Scientist: The target is antitoxin PezA: MNERLKQLRKELNMKQGDFATALSISQGHLSDIENNRKEVSDRVISICSLKFNVNEEWLRTGNGEMFNPMSEDEELDLYVGRISGGADEFKKNLIKTLCKLSEDEWDVLKKIISEMK

The starting nanobody, numbered sequentially, is: QVQLVESGGGLVQTGGSLRLSCAASGRSLSSYNMGWFRQAPGKEREFVSSIWVLRGTTFYANSVKGRFTISRDNAKNTVYLQMNSLKAEDTAVYYCAAVFLTRVPSFSDSKYTYWGQGTQVTVSS

The predicted pose of the binder on its target:
């Protein structure tokens, strides 16, 4: 657990002091945790989940991914935002075209996709 | 596509306050993580504060926690940094930065795509 907390800080590219501030503990306390002199408390684990979207099971046991999955709506926002703010004119034009389809055109597209496997 | 312009920097005495503004154009900031970074002469650019839009949370460097407040006004497409209780070590060029919605918060300048030109903050004793 202590090593995974350090791994999380490194993945976030955070200085020890800034990470400790986010966890509402002193930098000395975090240093003790990272050097295996103190245990990670349940409070610290909960703050990791709430502030960084950390998977508590991963932090406790190493099982699963470091971060919780996004909701379907959040993933849609992410993908659309990446395309709309990026430089790929083909992807942008594809999104615009899909948004302009009529319901009849959508029905045709849905049938095509369902037949693709 | 996103253009950022910082303003509100200047000369202020120790213990004083400044409010920095970062006006955006080209795109709405509503789906962008926003950050403030600063660079003192001869030093590396360092993290000051950020807004992580996915969860609506804010983060602060240890050196500014309790003194600085980041906020956003979506109607004005502007991000603010309220700086109180300023110290000599706060003297730096302050940069506003933006990056599209991310799965996790960003604390490294390498994670940000769009940058302003910077505004000088000088704190005199």
């Amino acid at each position: 657990m202590n090593e995974r907390l350090k791994q999380l800080r490194k993945e976030l590219n955070m200085k020890q002091g800034d990470f400790a501030t986010a966890l509402s503990i002193s930098q000395g306390h975090l240093s003790d945790i990272e050097n295996n002199r103190k245990e990670v408390s349940d409070r610290v684990i909960s703050i990791c989940s709430l502030k960084f979207n950390v998977n508590e099971e991963w932090l406790r046991t190493g099982n699963g991914e470091m971060f919780n999955p996004m909701s379907e709506d959040e993933e849609l926002d992410l993908y659309v935002g990446r395309i709309s703010g990026g430089a790929d004119e083909f992807k942008k034009n594809l999104i615009k075209t899909l948004c302009k389809l009529s319901e009849d055109e959508w029905d045709v597209l849905k049938k095509i996709i369902s037949e693709m496997k | 596509q996103v253009q950022l312009v910082e303003s509100g920097g200047g000369l202020v005495q120790t213990g004083g306050s400044l409010r920095l503004s970062c006006a955006a154009s080209g795109r709405s900031l509503s789906s962008y993580n926003m950050g403030w970074f600063r660079q003192a002469p001869g030093k590396e650019r360092e993290f000051v504060s950020s807004i992580w839009v996915l969860r609506g949370t804010t983060f602060y460097a240890n050196s500014v926690k309790g003194r600085f407040t980041i906020s956003r006004d979506n109607a004005k497409n502007t991000v603010y940094l309220q700086m109180n209780s300023l110290k000599a070590e706060d003297t730096a060029v302050y940069y506003c930065a933006a990056v599209f919605l991310t799965r996790v918060p960003s604390f490294s300048d390498s994670k940000y795509t769009y940058w302003g030109q910077g505004t000088q903050v000088t704190v005199s004793s």

Colleague: All structures and binding effects here are predictions, since none of these binders has been made or tested.

Scientist: What does T57S do in CDR2?

Colleague: It is predicted to bind better and becomes the reference. Thr57 only grazes the target's Lys51, whereas Ser57 rests against it and hydrogen-bonds to its backbone, as does the binder's Thr58. Dropping the methyl group may let the loop sit closer.

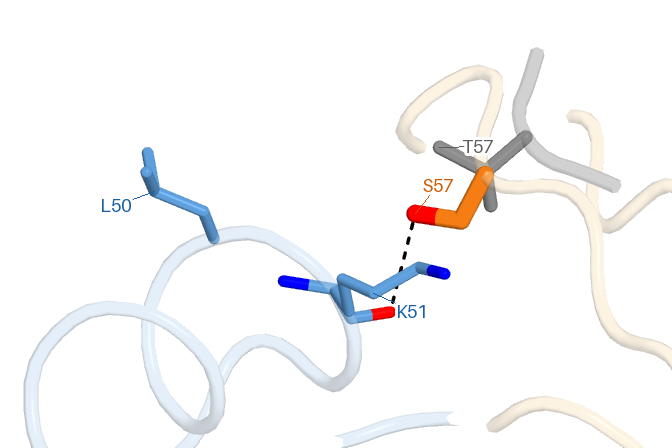
T57S beside target Leu50 and Lys51, with the old side chain gray, the new one orange and target residues blue. Only one of the repeated predictions is pictured each time, with dashes for its possible hydrogen bonds; the description keeps to bonds found in a majority of the models.

Scientist: And L101S, in CDR3?

Colleague: That gives a predicted loss. Leu101 lies against the target's Leu78, while serine makes a backbone hydrogen bond to Arg82 instead. This probably repays too little of the hydrophobic contact, and hydrogen bonds from binder Arg27 and Thr58 also disappear.

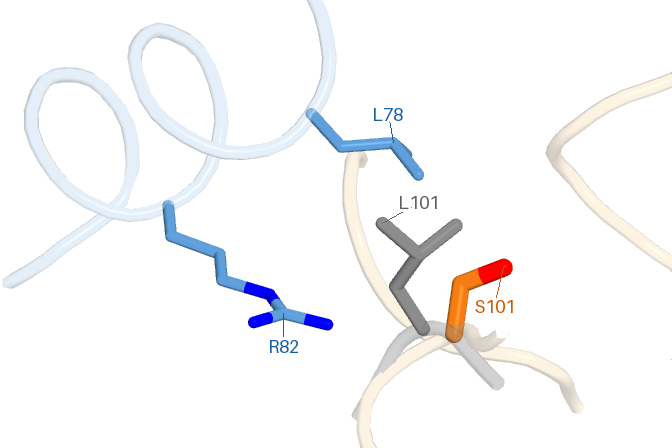
L101S near target Leu78 and Arg82, with the old binder laid onto the new pose.

Scientist: What about V99G, F100Y, L101S and S106A together?

Colleague: The predicted loss is large. Tyr100 leaves phenylalanine's place on target Leu78 and Gly81 to hydrogen-bond with the Gly85 backbone. Ser101 keeps touching Leu78, and positions 99 and 106 have no steady contact either way. CDR2 also loses its hydrogen bonds to Lys51, but no single mutation can be blamed.

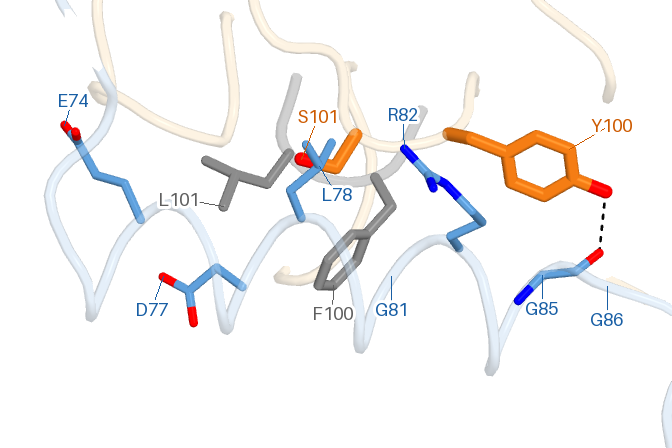
F100Y and L101S near target Leu78, Gly81 and Gly85.

Scientist: How does R103P fare in CDR3?

Colleague: It is predicted to bind far worse. Proline keeps arginine's contact with target Met70 and adds Leu78, but gives up a salt bridge to Glu75. In this loop, the lost charge or stiffer backbone may be costly.

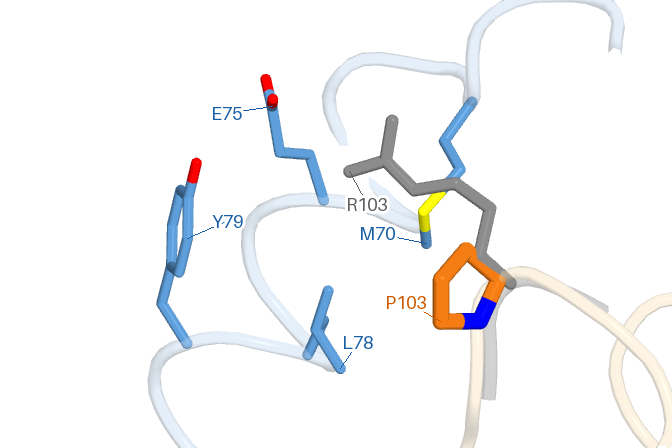
R103P near target Met70, Glu75 and Leu78.

Scientist: Suppose we combine R55P, S57P, T58N and F100Y.

Colleague: This is a large predicted loss, with no reliable placement on the target. In the reference, Arg55 bonds to target Asn53 and Glu74, Ser57 and Thr58 bond to Lys51, and Phe100 covers Leu78. Prolines cannot supply those side-chain bonds and might distort CDR2.

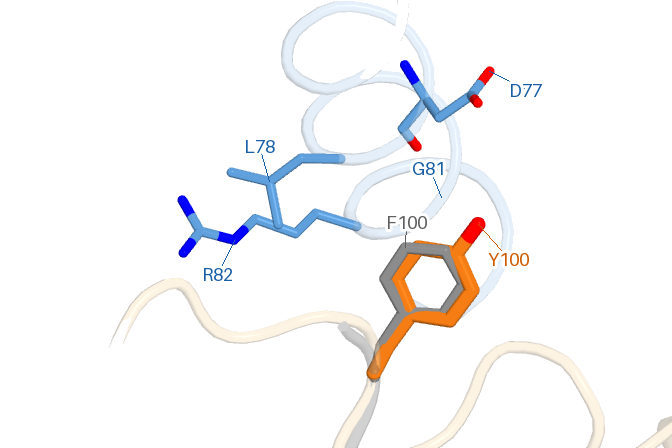
F100Y near target Leu78 and Gly81, with the variant laid onto the earlier pose.

Scientist: What about R55Y, F59E, L101F and F107E?

Colleague: Predicted binding is far worse, and the pose is uncertain. Phe59 normally sits against target Ala22, Lys51 and Phe52, and Phe107 against Leu12, Met14 and Phe52. Glutamates plausibly suit this greasy patch poorly. Tyr55 also cannot form the Glu74 salt bridge, and Phe101 adds bulk where leucine meets Leu78.

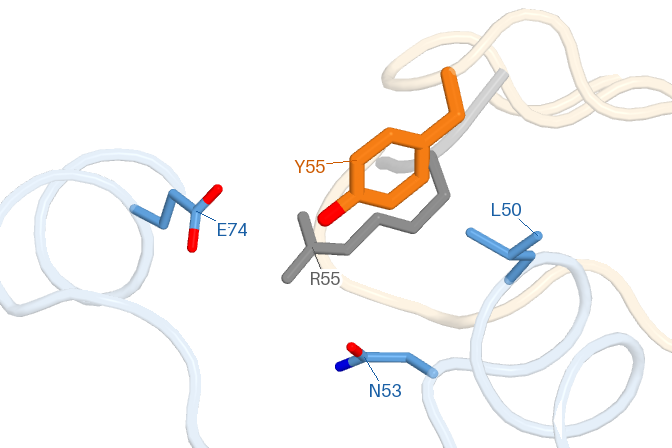
R55Y near target Asn53 and Glu74, with the variant laid onto the earlier pose.

Scientist: And R27K, F59Y and F100W?

Colleague: They bring a large predicted loss and no dependable pose. Arg27 in CDR1 had bonded to the target's Ser84 backbone, and both phenylalanines lay against the target. Larger rings might fit poorly, though their effects cannot be separated from the lysine's.

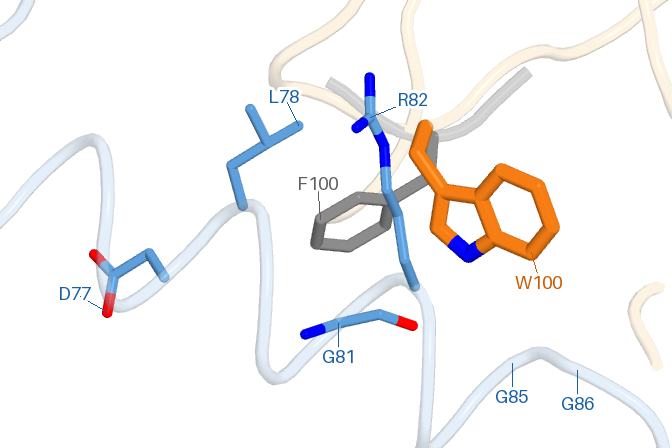
F100W near target Leu78 and Gly81, with the variant laid onto the earlier pose.

Scientist: What happens with S30V, R55K and V104T?

Colleague: The design is predicted to bind worse. Lys55 retains the salt bridge to target Glu74 but loses the Asn53 hydrogen bond. Thr104 puts a hydroxyl group where valine met Phe67, and position 30 makes no lasting contact. Binder Arg103 also ends up near the target's Arg82, which may be repulsive.

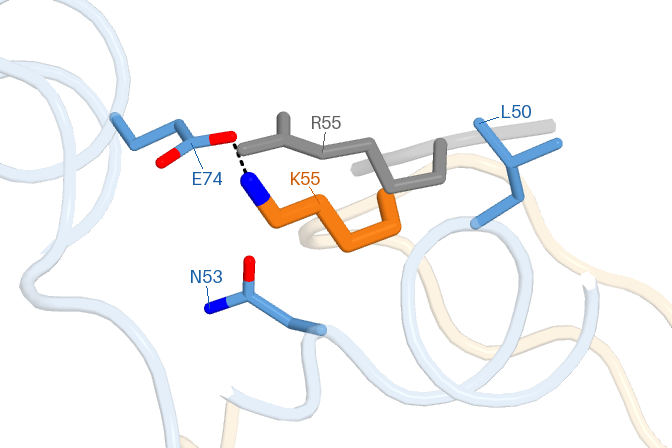
R55K near target Asn53 and Glu74.

Scientist: Take R27G, F59I and P105K.

Colleague: The result is a large predicted loss, without a trustworthy pose. Glycine removes the arginine that reached target Ser84, and isoleucine replaces a ring lying against Phe52. Lysine brings charge to where Pro105 met Leu12 and Phe52. Any of these could contribute.

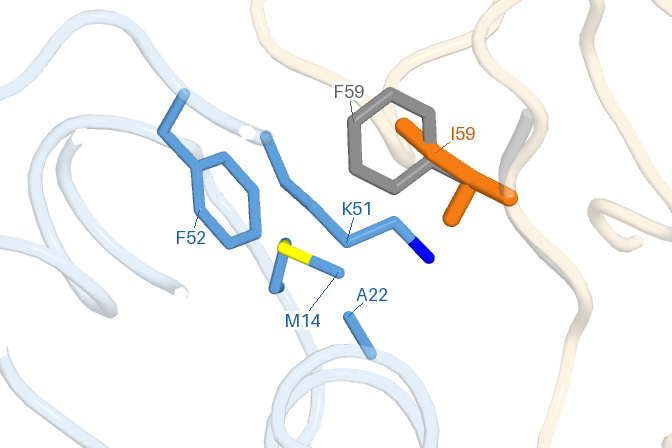
F59I near target Ala22, Lys51 and Phe52, with the variant laid onto the earlier pose.

Scientist: How about T58I, V99K, L101S and T102S?

Colleague: This design is predicted to bind better, so all four enter the reference. Ile58 loses the hydrogen bond to target Lys51, Lys99 has no steady contact, Ser101 stays on Leu78 and Ser102 brushes Met70. In CDR1, Arg27 trades Ser84 for the Arg82 backbone and Gly86, while Ser28 pairs backbones with Gly85. That rearrangement may explain the gain, even though L101S alone was a predicted loss.

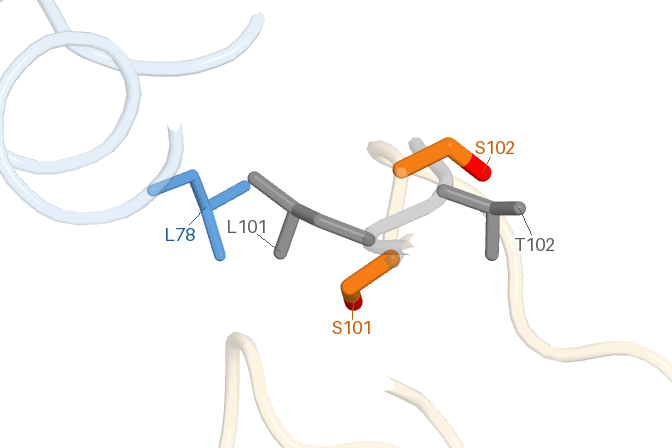
L101S and T102S near target Leu78, with the old binder laid onto the new pose.

Scientist: What do N33D, R55K and R103P do from there?

Colleague: They give a predicted gain and are carried forward. Lys55 gives up the hydrogen bond to target Asn53 but keeps the Glu74 salt bridge. Pro103 exchanges arginine's bonds to Glu65 and Phe67 for contact with Met70, retaining a backbone bond to Asn53. Binder Pro105 gains Leu12, while position 33 still has no steady contact. The contacts don't fully explain the gain, but R103P's earlier cost seems to depend on context.

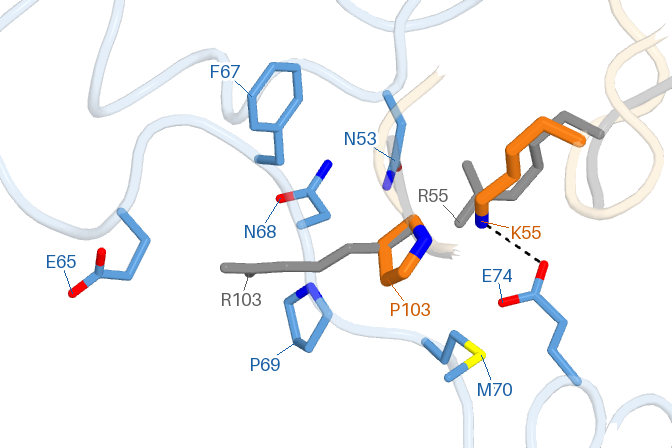
R103P and R55K near target Asn53, Met70 and Glu74.

Scientist: What about W52N, in CDR2?

Colleague: It is predicted to bind worse. Trp52 lies across target Phe52 and Asn53, while the smaller asparagine holds no contact. Binder Ser57 and Pro103 lose hydrogen bonds too, suggesting that the ring helps seat both loops.

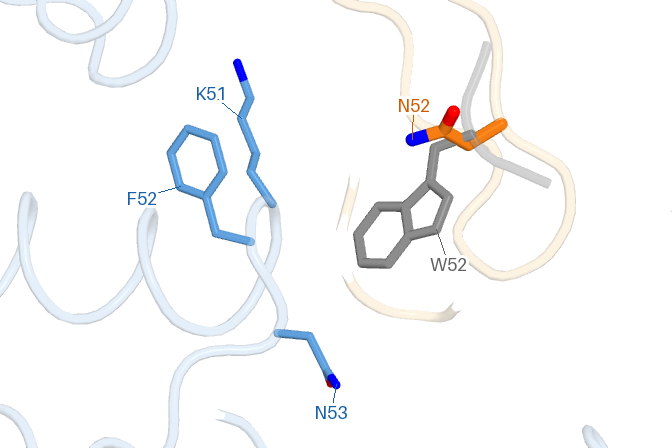
W52N near target Lys51, Phe52 and Asn53.

Scientist: And S31R, S57D and F100R together?

Colleague: Predicted binding is much worse, with no convincing pose. Ser31 and Ser57 had bonded to the backbones of target Leu78 and Lys51, and Phe100 had covered Leu78, Tyr79 and Arg82. Arginines might crowd that helix and repel Arg82, while aspartate cannot donate serine's hydrogen bond.

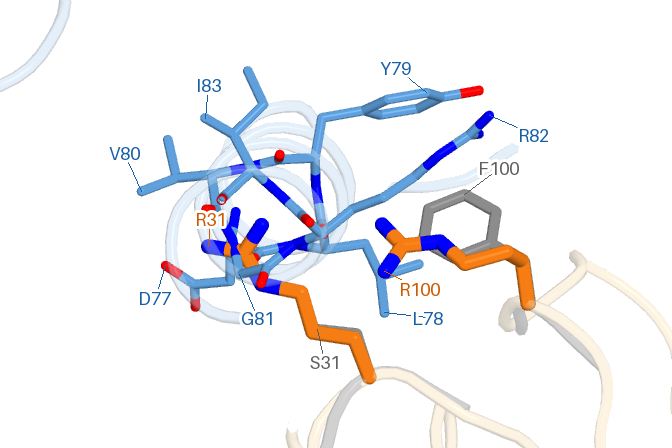
S31R and F100R near target Leu78, Tyr79 and Arg82, with the variant laid onto the earlier pose.

Scientist: What does S28G do in CDR1?

Colleague: Predicted binding is about the same, so the reference keeps serine. Glycine loses some packing against target Gly85 but preserves the hydrogen bond between their backbones, which needs no side chain.

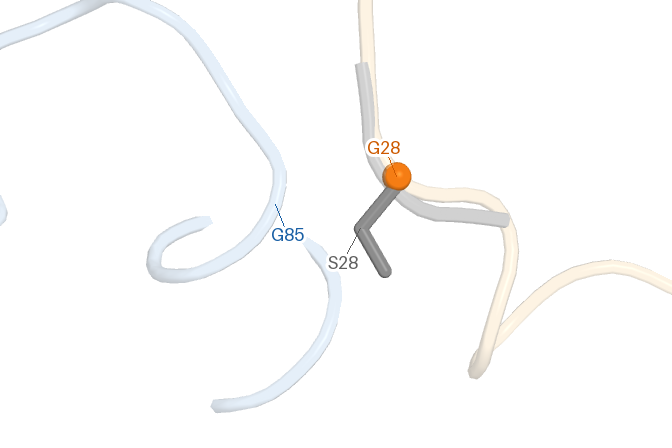
S28G beside target Gly85.

Scientist: And L54R, in CDR2?

Colleague: It is predicted to bind far worse. Leu54 nestles among target Met70, Glu74 and Leu78. Arginine leaves Leu78, bonds to the Asn68 and Pro69 backbones, and takes over the Glu74 salt bridge from Lys55. Binder Glu46 also loses its salt bridge to Lys15. The new polar bonds apparently cannot make up for this.

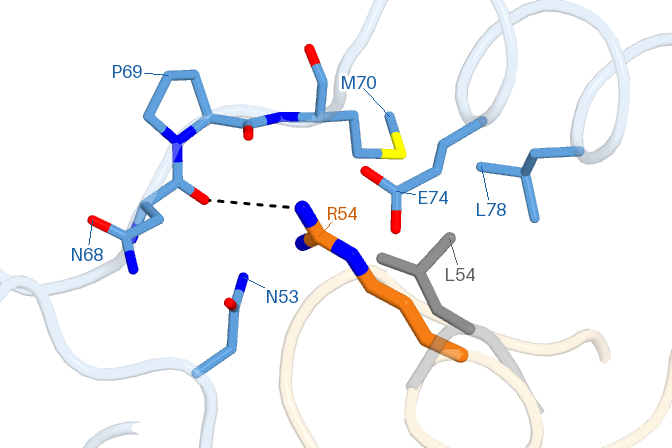
L54R near target Asn68, Pro69, Met70, Glu74 and Leu78.

Scientist: How does P105Y fare in CDR3?

Colleague: There is a large predicted loss. Proline fits against target Leu12 and Phe52, whereas tyrosine only skims Leu12. Binder Phe107 gains a backbone bond, but Arg27 and Glu46 lose theirs to Arg82 and Lys15, so the bulky ring may shift the whole binder.

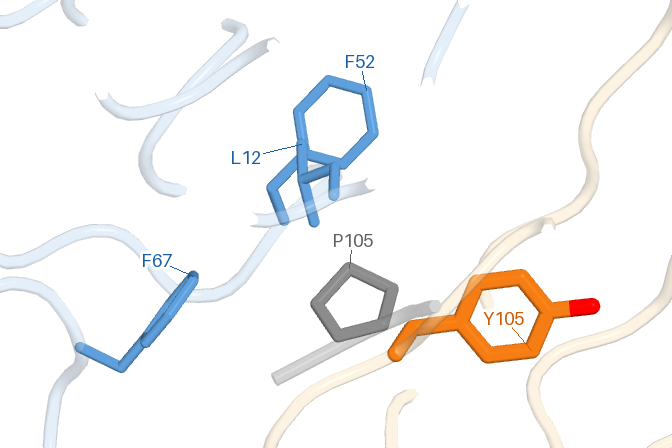
P105Y near target Leu12, Phe52 and Phe67.

Scientist: What about S31P, F59L and S108R?

Colleague: They are predicted to bind far worse, and the placement is unreliable. Proline removes the hydroxyl at target Leu78, leucine replaces the ring against Phe52, and arginine adds bulk where Ser108 touched Asn13. Their separate costs are unknown.

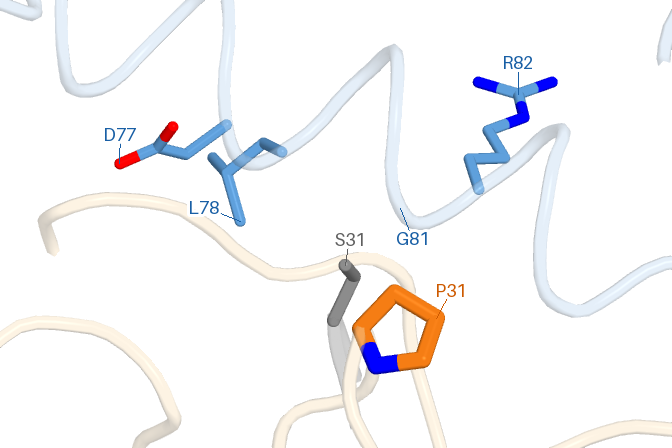
S31P near target Leu78, with the variant laid onto the earlier pose.

Scientist: Which design is best overall?

Colleague: The one carrying N33D, R55K, T57S, T58I, V99K, L101S, T102S and R103P. It is predicted to bind far better than the start, with a confidently modelled interface: QVQLVESGGGLVQTGGSLRLSCAASGRSLSSYDMGWFRQAPGKEREFVSSIWVLKGSIFYANSVKGRFTISRDNAKNTVYLQMNSLKAEDTAVYYCAAKFSSPVPSFSDSKYTYWGQGTQVTVSS

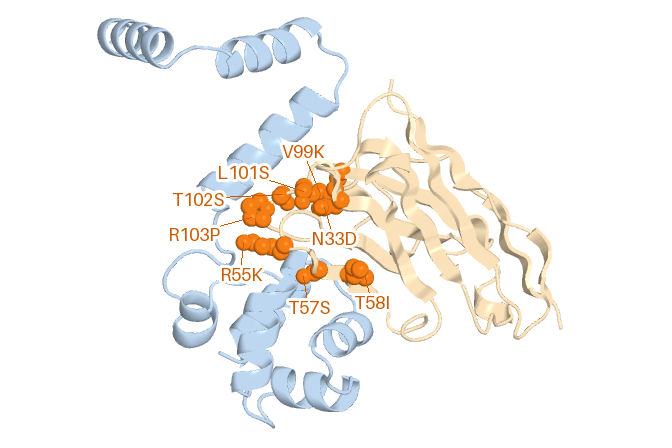
The final complex, with the target pale blue, the binder pale orange and changed side chains as orange spheres.

Scientist: So what does PezA want from a binder?

Colleague: The predictions favor hydrophobic cover in two areas. Binder Trp52, Phe59, Pro105 and Phe107 surround target Phe52, with the last two also reaching Leu12. Binder Leu54 and Phe100 cover target Leu78. Single mutations support Trp52, Leu54 and Pro105, while the phenylalanines were changed only in combinations.

Around these, the predictions favor serines at binder positions 31 and 57 that reach the target's backbone, and a positive charge at 55 facing Glu74. The final pose also pairs binder Glu46 with Lys15 and sets CDR1 against Arg82 and Gly85. They disfavor shrinking Trp52, enlarging Pro105 or trading Leu54 for a charge. Ser101 and Pro103 are favored only alongside other mutations, so each needs judging in its surrounding loop.